User: The target is an ABC transporter substrate-binding protein from Clostridium, possibly just one domain of it.

Target sequence: MFNRIITRFVSRKGIVIKNLKDLSGKKIAVPQFGNTQDLTLRKILSDNGLKDKTKGGTVEVRQAANADILALLQKGDIDAALVPEPWGSRLIKEKSANIILDYKDVFR

Starting nanobody: QVQLVESGGGPVEAGGSLRLSCAASGRTSSILAMAWFRQAPGKEREFLSVLLPYFGETSIADSVKGRFTMSRDPAKITVYLQMNGLKPEDTAVYYCAAATVFRSTGLGSPSFYDDWGQGTQVTVSS

Computed backbone of the complex, before any changes:
């Protein structure tokens, strides 16, 4: 049921995100405010004592079209993104981003 | 730290069903993935299924696809493994595992997971 929208969590090359608290200070893109990716990110942040900059926190949550994510990651304008398929698979296949979390990444 | 307690194992006839449960406690907000593995005598731990609690996404190993399904209780950090059509070769100790750190290994590797339950025995008779 909730598998209708498959989400990948990716980061730009050159940074290390080891755990959820490492999202502090990061610029993170979601496809659209209010969608599943955005709500999930905000729950992750809240559960881990983090907040969006607009709420006085350290995490900059940005809305960015899926097609723009690669360029934003390469420029360093964002550090990470929650992206729906097929955009996540494209970024990984092109070796343009690091996988942070991907449910299909079982046998590597 | 996360503590994991499996339950629901036991003896079962071939063709039967069991539902295993794994209750997580402790720092459950840091859980990235929860997985089921099993280990038969003399064999390595075998990946069965993984669920990502924040995303709700699941994967299941091809060897048990169609017979086993993984799910969660939306109100708490408890995951289940529904096992149908059980066979004698499913006899094993079944383990629940949780990861709180992102790693470069895949989700099917035991080394991805930081915390493990003590296991629950499933014994399938012919």

Reply: Every structure and binding outcome here comes from computation, and none has been checked by experiment.

User: Numbering sequentially, the first round makes G56D in the nanobody's CDR2 and L107R in CDR3. G56 has no steady contact, while L107 rests on the target's Y103 and bonds backbone to backbone with D105. What happens?

Reply: Predicted affinity decreases. D56 grazes the target's R4, and R107 meets D102 instead, hydrogen bonding to its backbone. The nanobody's S59 also loses its bond to Y103. Disturbing the contacts around that tyrosine may be the cost, though neither mutation is isolated.

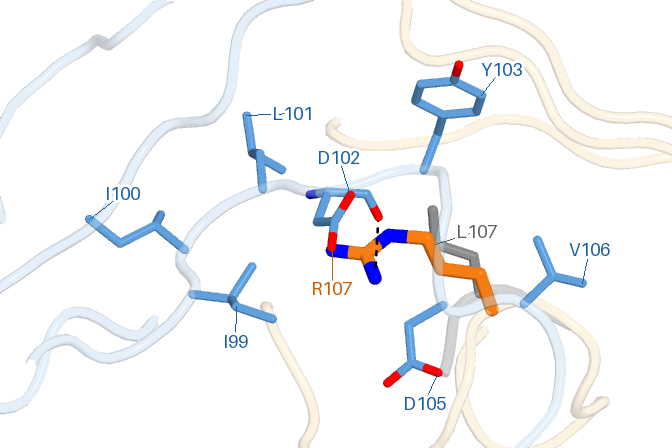
L107R beside target D102, Y103 and D105, with the old side chain gray, the new one orange and target residues blue. These views use one predicted model apiece and draw its polar contacts as dashes; the discussion ignores those that don't recur across predictions.

User: What about T105G with G106R in CDR3? T105 brushes the target's R108, and G106 lightly touches D105, V106 and R108.

Reply: The pair is predicted to impair binding. G105 has no steady contact, and R106 lies against the target's D105. The nanobody's L107 and G108 lose their backbone bonds to D105 and V106, which suggests the loop's shape matters here.

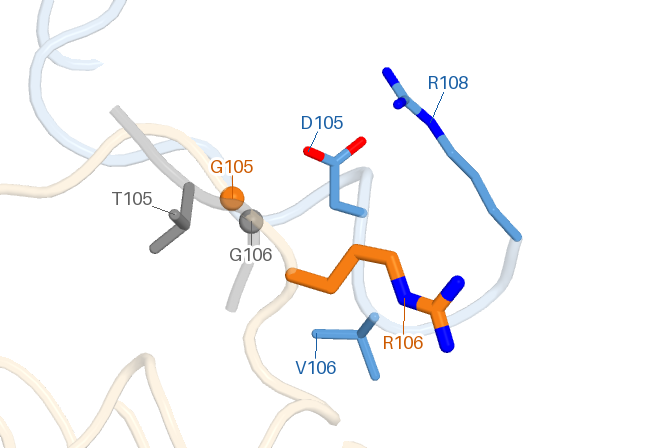
T105G and G106R with target D105, V106 and R108.

User: Next is Y54N in CDR2. The tyrosine sits against the target's L20, K43, I44 and D47, and hydrogen bonds to D47.

Reply: Predicted binding is much weaker, and the model finds no reliable placement for the nanobody. Asparagine can hydrogen bond, but is probably too short and polar to replace a ring covering leucine and isoleucine.

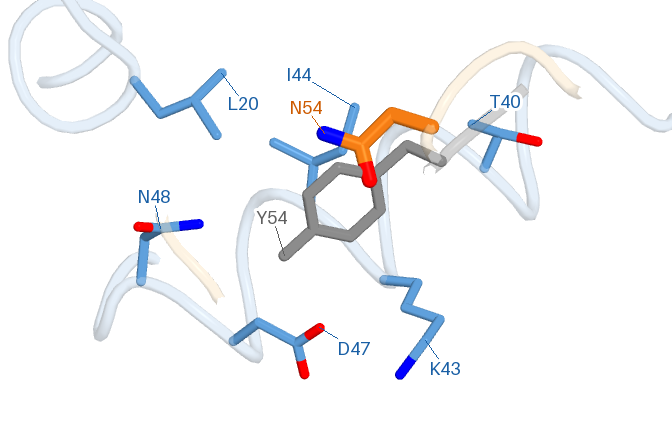
Y54N overlaid on the reference pose, with target L20, K43, I44 and D47.

User: And Y54R, putting a longer side chain into that same site by the target's D47?

Reply: Predicted affinity falls sharply, with no trustworthy pose. Arginine could in principle pair with D47, but it lacks the aromatic ring and would bring positive charge near the target's K43.

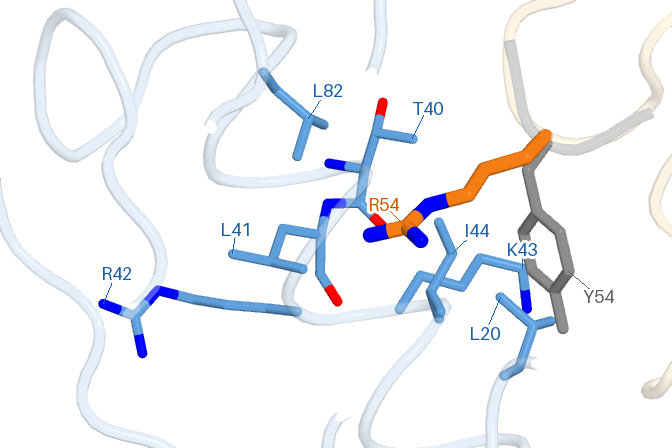
Y54R overlaid on the reference pose, with target L20, T40, K43 and I44.

User: How does L52A fare? This CDR2 leucine contacts the target's L101 and Y103.

Reply: It is predicted to impair binding. Alanine hardly reaches L101 and leaves Y103. The nanobody's F47 and L107 pick up nonpolar contacts, but L107 loses its backbone bond to the target's D105. The rearrangement apparently cannot replace the leucine's hydrophobic bulk.

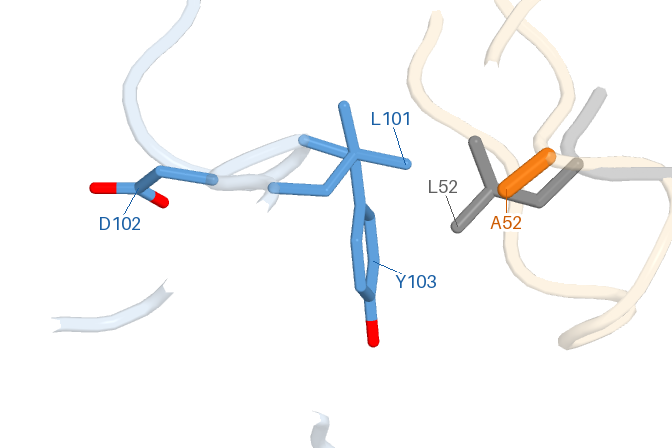
L52A with target L101, D102 and Y103.

User: Now F55S in CDR2 joins G108D in CDR3. F55 nestles among the target's T7, T40, L82 and L101, and G108 shares a backbone bond with V106.

Reply: Predicted affinity decreases greatly, and the complex cannot be modelled with confidence. Serine would leave a largely nonpolar site unfilled, and aspartate could strain the loop where glycine fits. Either could be responsible.

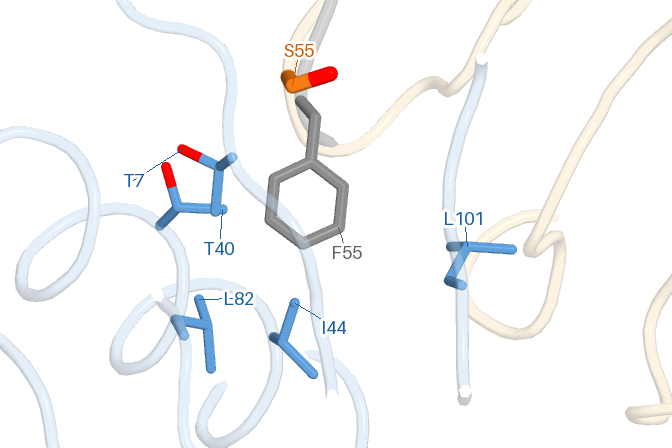
F55S overlaid on the reference pose, with target T7, T40, L82 and L101.

User: What does Y54D do, in place of the ring that spans the target's L20, K43, I44 and D47?

Reply: Binding is predicted to be far weaker, with no dependable pose. Aspartate probably gives up the ring's packing while placing a negative charge near D47.

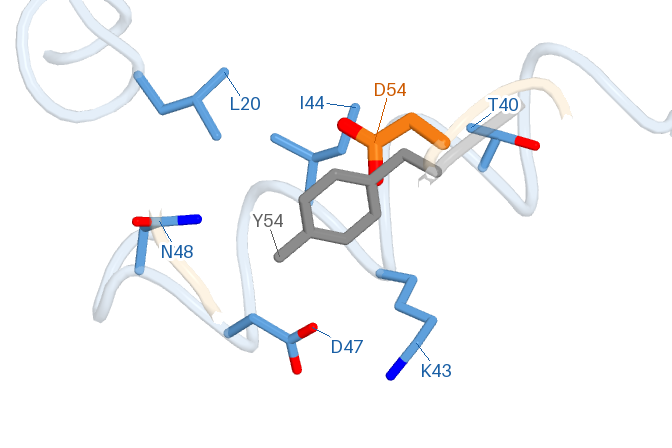
Y54D overlaid on the reference pose, with target L20, K43, I44 and D47.

User: Take S104T in CDR3. The serine's backbone hydrogen bonds to the target's R108.

Reply: Predicted binding is essentially unchanged, so the starting design remains the reference. Threonine keeps the same bond. Since it comes from the backbone, an extra methyl group likely matters little.

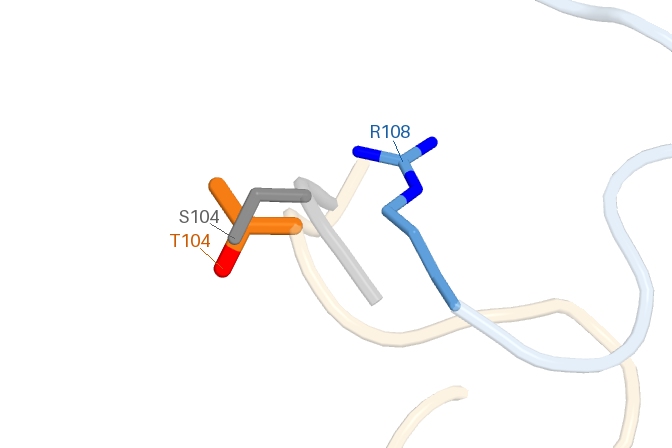
S104T with target R108.

User: Then L107F, replacing the leucine that leans on the target's Y103 and bonds to the D105 backbone?

Reply: Predicted affinity decreases. The new ring touches the target's L101, D102 and Y103, and its backbone bonds to both D105 and V106. The nanobody's E57 loses contact with I6, but the contacts do not clearly explain the decline. Touching more residues need not mean a better fit.

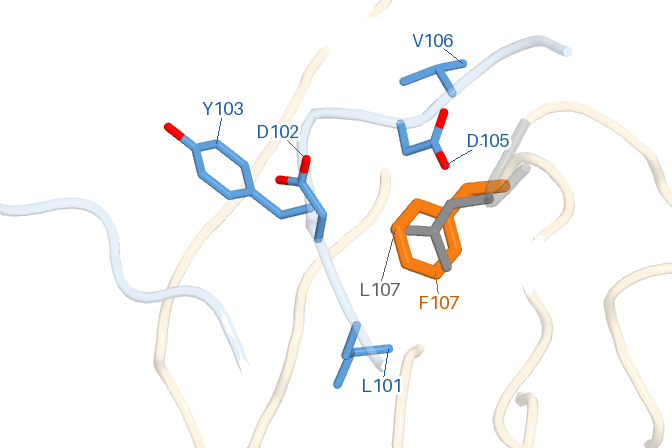
L107F with target L101, D102, Y103, D105 and V106.

User: This round makes L32M in CDR1, where the leucine contacts the target's L20.

Reply: Predicted binding is stronger, and this becomes the reference. Methionine still contacts L20, while the nanobody's S30 gains a hydrogen bond to N48 and F55 reaches I44. A flexible nonpolar side chain may let the neighboring loops settle more closely.

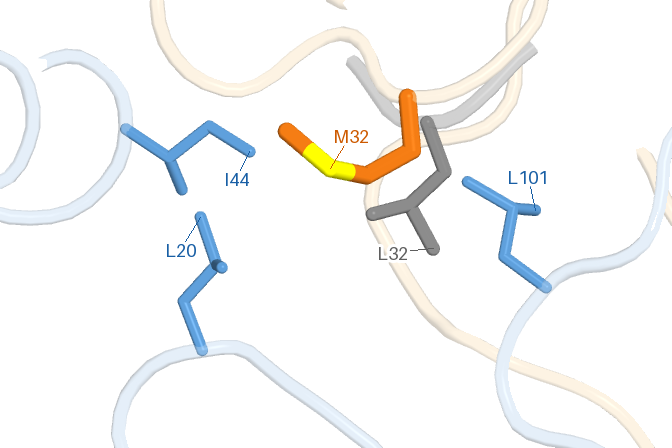
L32M with target L20, I44 and L101.

User: On that background come S29G in CDR1 and F102L in CDR3. S29 touches the target's D47, hydrogen bonds to its backbone, and uses its own backbone to bond to N48. F102 covers I17, K18, N19 and I100, with a backbone bond to K18.

Reply: Together they are predicted to improve binding, and both join M32 in the reference. G29 keeps only the N48 bond. L102 retains the K18 bond and sits against the target's K18, I100 and L101.

Elsewhere, the nanobody's E57 forms a salt bridge with R4, Y54 gains contact with L20, and F55 trades I44 and L101 for F9, while S30 loses its N48 bond. Smaller side chains may let CDR2 seat better, but the credit cannot be divided between the mutations.

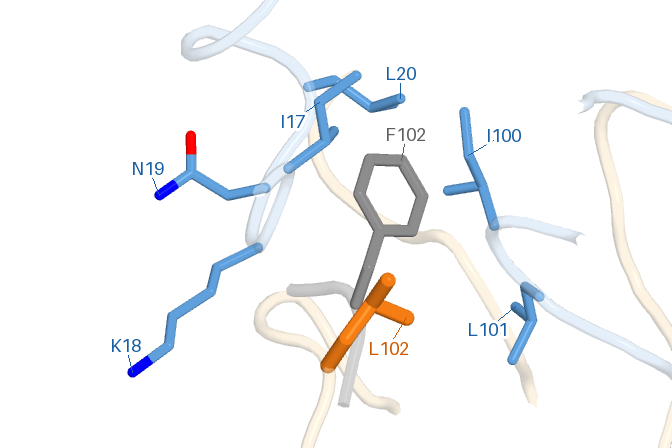
F102L with target I17, K18, N19, I100 and L101.

User: What about G29T with G56Y? In the reference, these glycines make backbone hydrogen bonds to the target's N48 and R4, respectively.

Reply: Predicted affinity drops steeply. T29 touches the target's D47 and bonds to its backbone but loses N48, and Y56 only skims R4. The added bulk may dislodge those bonds, though this round alone cannot say which mutation matters.

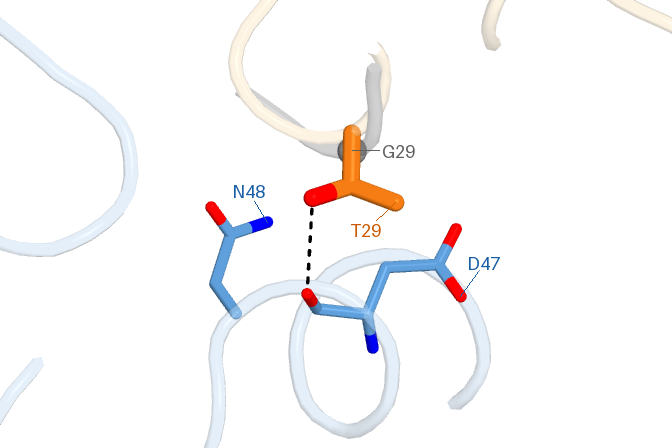
G29T with target D47 and N48.

User: Suppose G56D and L107R go into the current reference. G56 bonds to the target's R4, while L107 now contacts L101 and Y103 and bonds to the backbones of D105 and V106.

Reply: Predicted binding is much weaker. D56 keeps the R4 bond. R107 touches the target's V106 and forms a salt bridge with D102, but gives up the leucine's packing and both backbone bonds. The nanobody's S59 again loses its Y103 bond, and E57 leaves I6. The salt bridge seemingly cannot repay those losses, although D56 may contribute too.

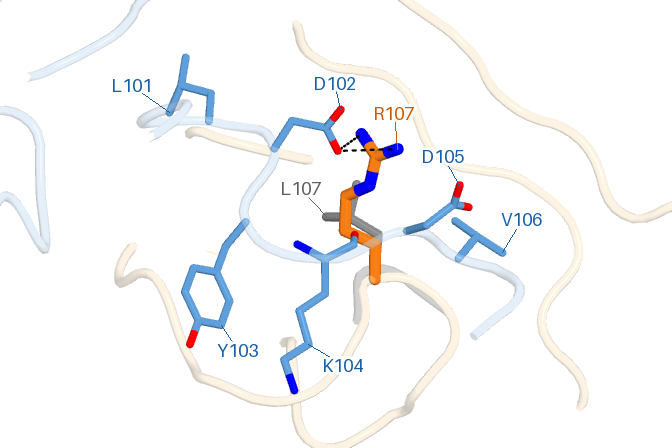
L107R with target L101, D102, Y103, D105 and V106.

User: And Y54E? The tyrosine still lies against the target's L20, K43, I44 and D47, hydrogen bonding to D47.

Reply: It is predicted to impair binding severely, leaving no credible pose. Asparagine, arginine, aspartate and glutamate all fare alike, so losing the aromatic ring probably matters more than any particular charge.

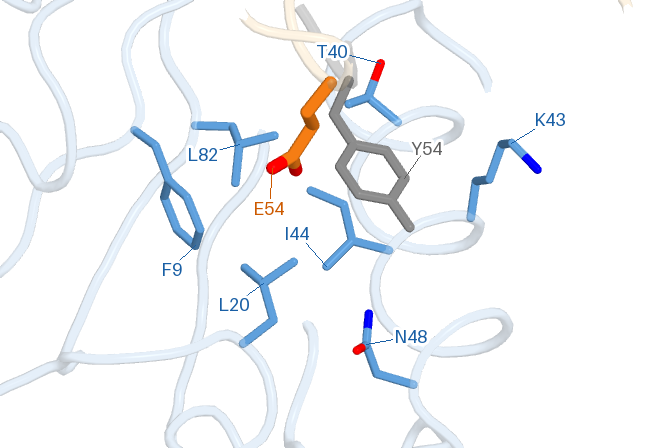
Y54E overlaid on the reference pose, with target L20, K43, I44 and N48.

User: What does G56Y do alone, at the glycine whose backbone bonds to the target's R4?

Reply: Predicted affinity holds about steady, and the reference keeps glycine. Y56 preserves the R4 bond, so there seems to be room for a ring. That points to G29T, alone or in combination, as the cause of the earlier pair's large decline.

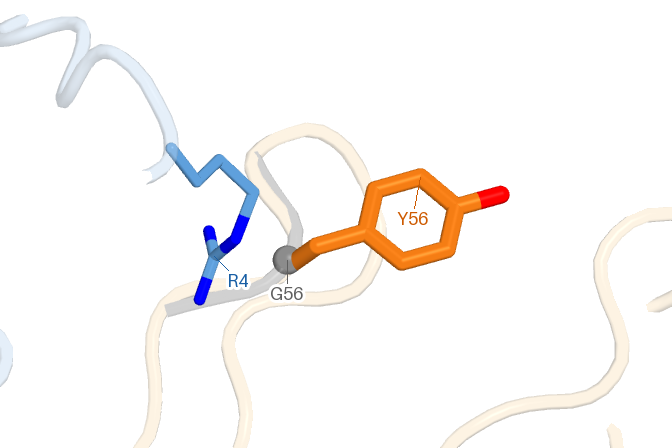
G56Y with target R4.

User: Next, S30G and I31Q in CDR1. Both original residues lightly touch the target's L20, and S30 also brushes N48.

Reply: Predicted affinity decreases substantially, and the pose shifts. G30 makes no steady contact, and Q31 grazes the target's K43 and D47. The nanobody's L102 gains L20, but M32 loses it, G29 loses N48 and L52 loses L101. One or both original residues may help shape the loop despite their slight contacts.

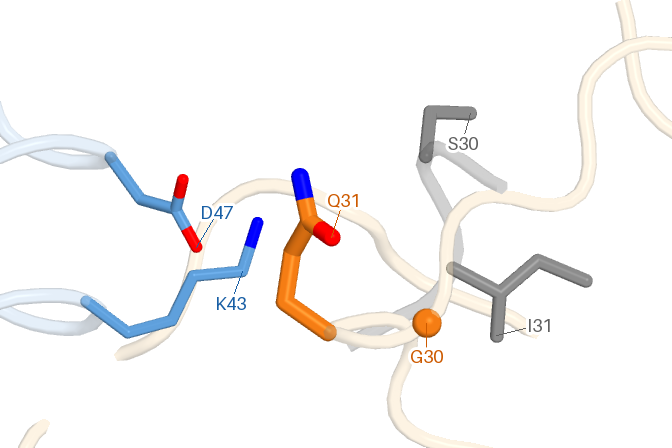
S30G and I31Q near target K43 and D47, with the old binder overlaid on the new pose.

User: How about S30N with L107Y? S30 skims the target's L20 and N48, while L107 contacts L101 and Y103 and bonds to the D105 and V106 backbones.

Reply: Binding is predicted to be far weaker, and the nanobody adopts a different pose. N30 just reaches the target's M1, and Y107 keeps only Y103. The mutations are not separated, but the result fits a preference for leucine at 107, since phenylalanine alone also lowers predicted affinity.

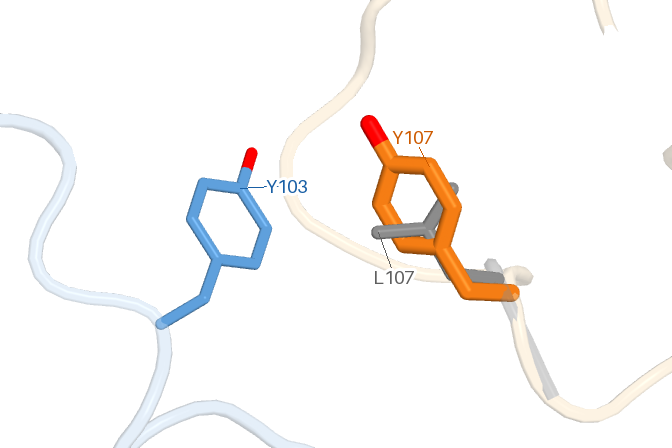
L107Y near target Y103, with the old binder overlaid on the new pose.

User: Which design comes out best, and what does this target want from a binder?

Reply: The best carries S29G, L32M and F102L. Its predicted binding is much stronger than the start's, and its interface is modelled with confidence.

Final nanobody: QVQLVESGGGPVEAGGSLRLSCAASGRTGSIMAMAWFRQAPGKEREFLSVLLPYFGETSIADSVKGRFTMSRDPAKITVYLQMNGLKPEDTAVYYCAAATVLRSTGLGSPSFYDDWGQGTQVTVSS

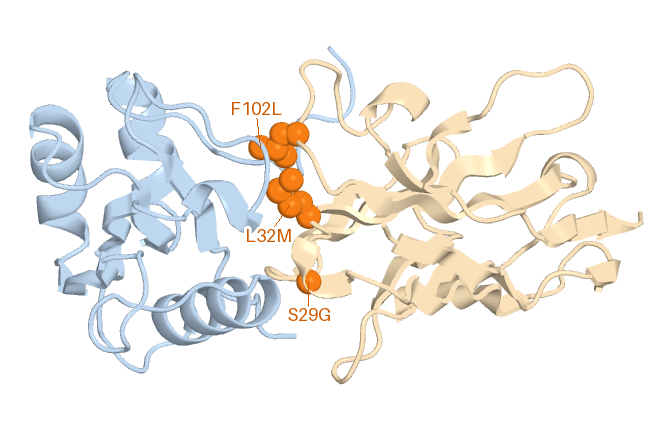
The final complex, with the target pale blue, the nanobody pale orange and side chains differing from the start as orange spheres.

The predictions favor an aromatic and hydrophobic core in CDR2. Tyrosine at 54 covers the target's L20, K43 and I44 while bonding to D47. Leucine at 52 meets L101 and Y103. Phenylalanine at 55 sits among T7, F9, T40 and L82, though it is only changed as part of a pair. Beside these, E57 pairs with the target's R4 and S59 bonds to the Y103 backbone.

In CDR3, they favor leucine at 107 and a loop that preserves backbone bonds to the target's K18, D105 and V106. In CDR1, they favor methionine at 32 against L20, and glycine at 29 when combined with leucine at 102. Threonine at 104 and tyrosine at 56 are tolerated without a predicted gain.

They argue against polar or charged replacements for Y54, shrinking L52, larger residues at 107 and probably threonine at 29. Paired changes at 30 and 31, or at 105 and 106, also weaken predicted binding, so even residues that hardly touch the target call for care.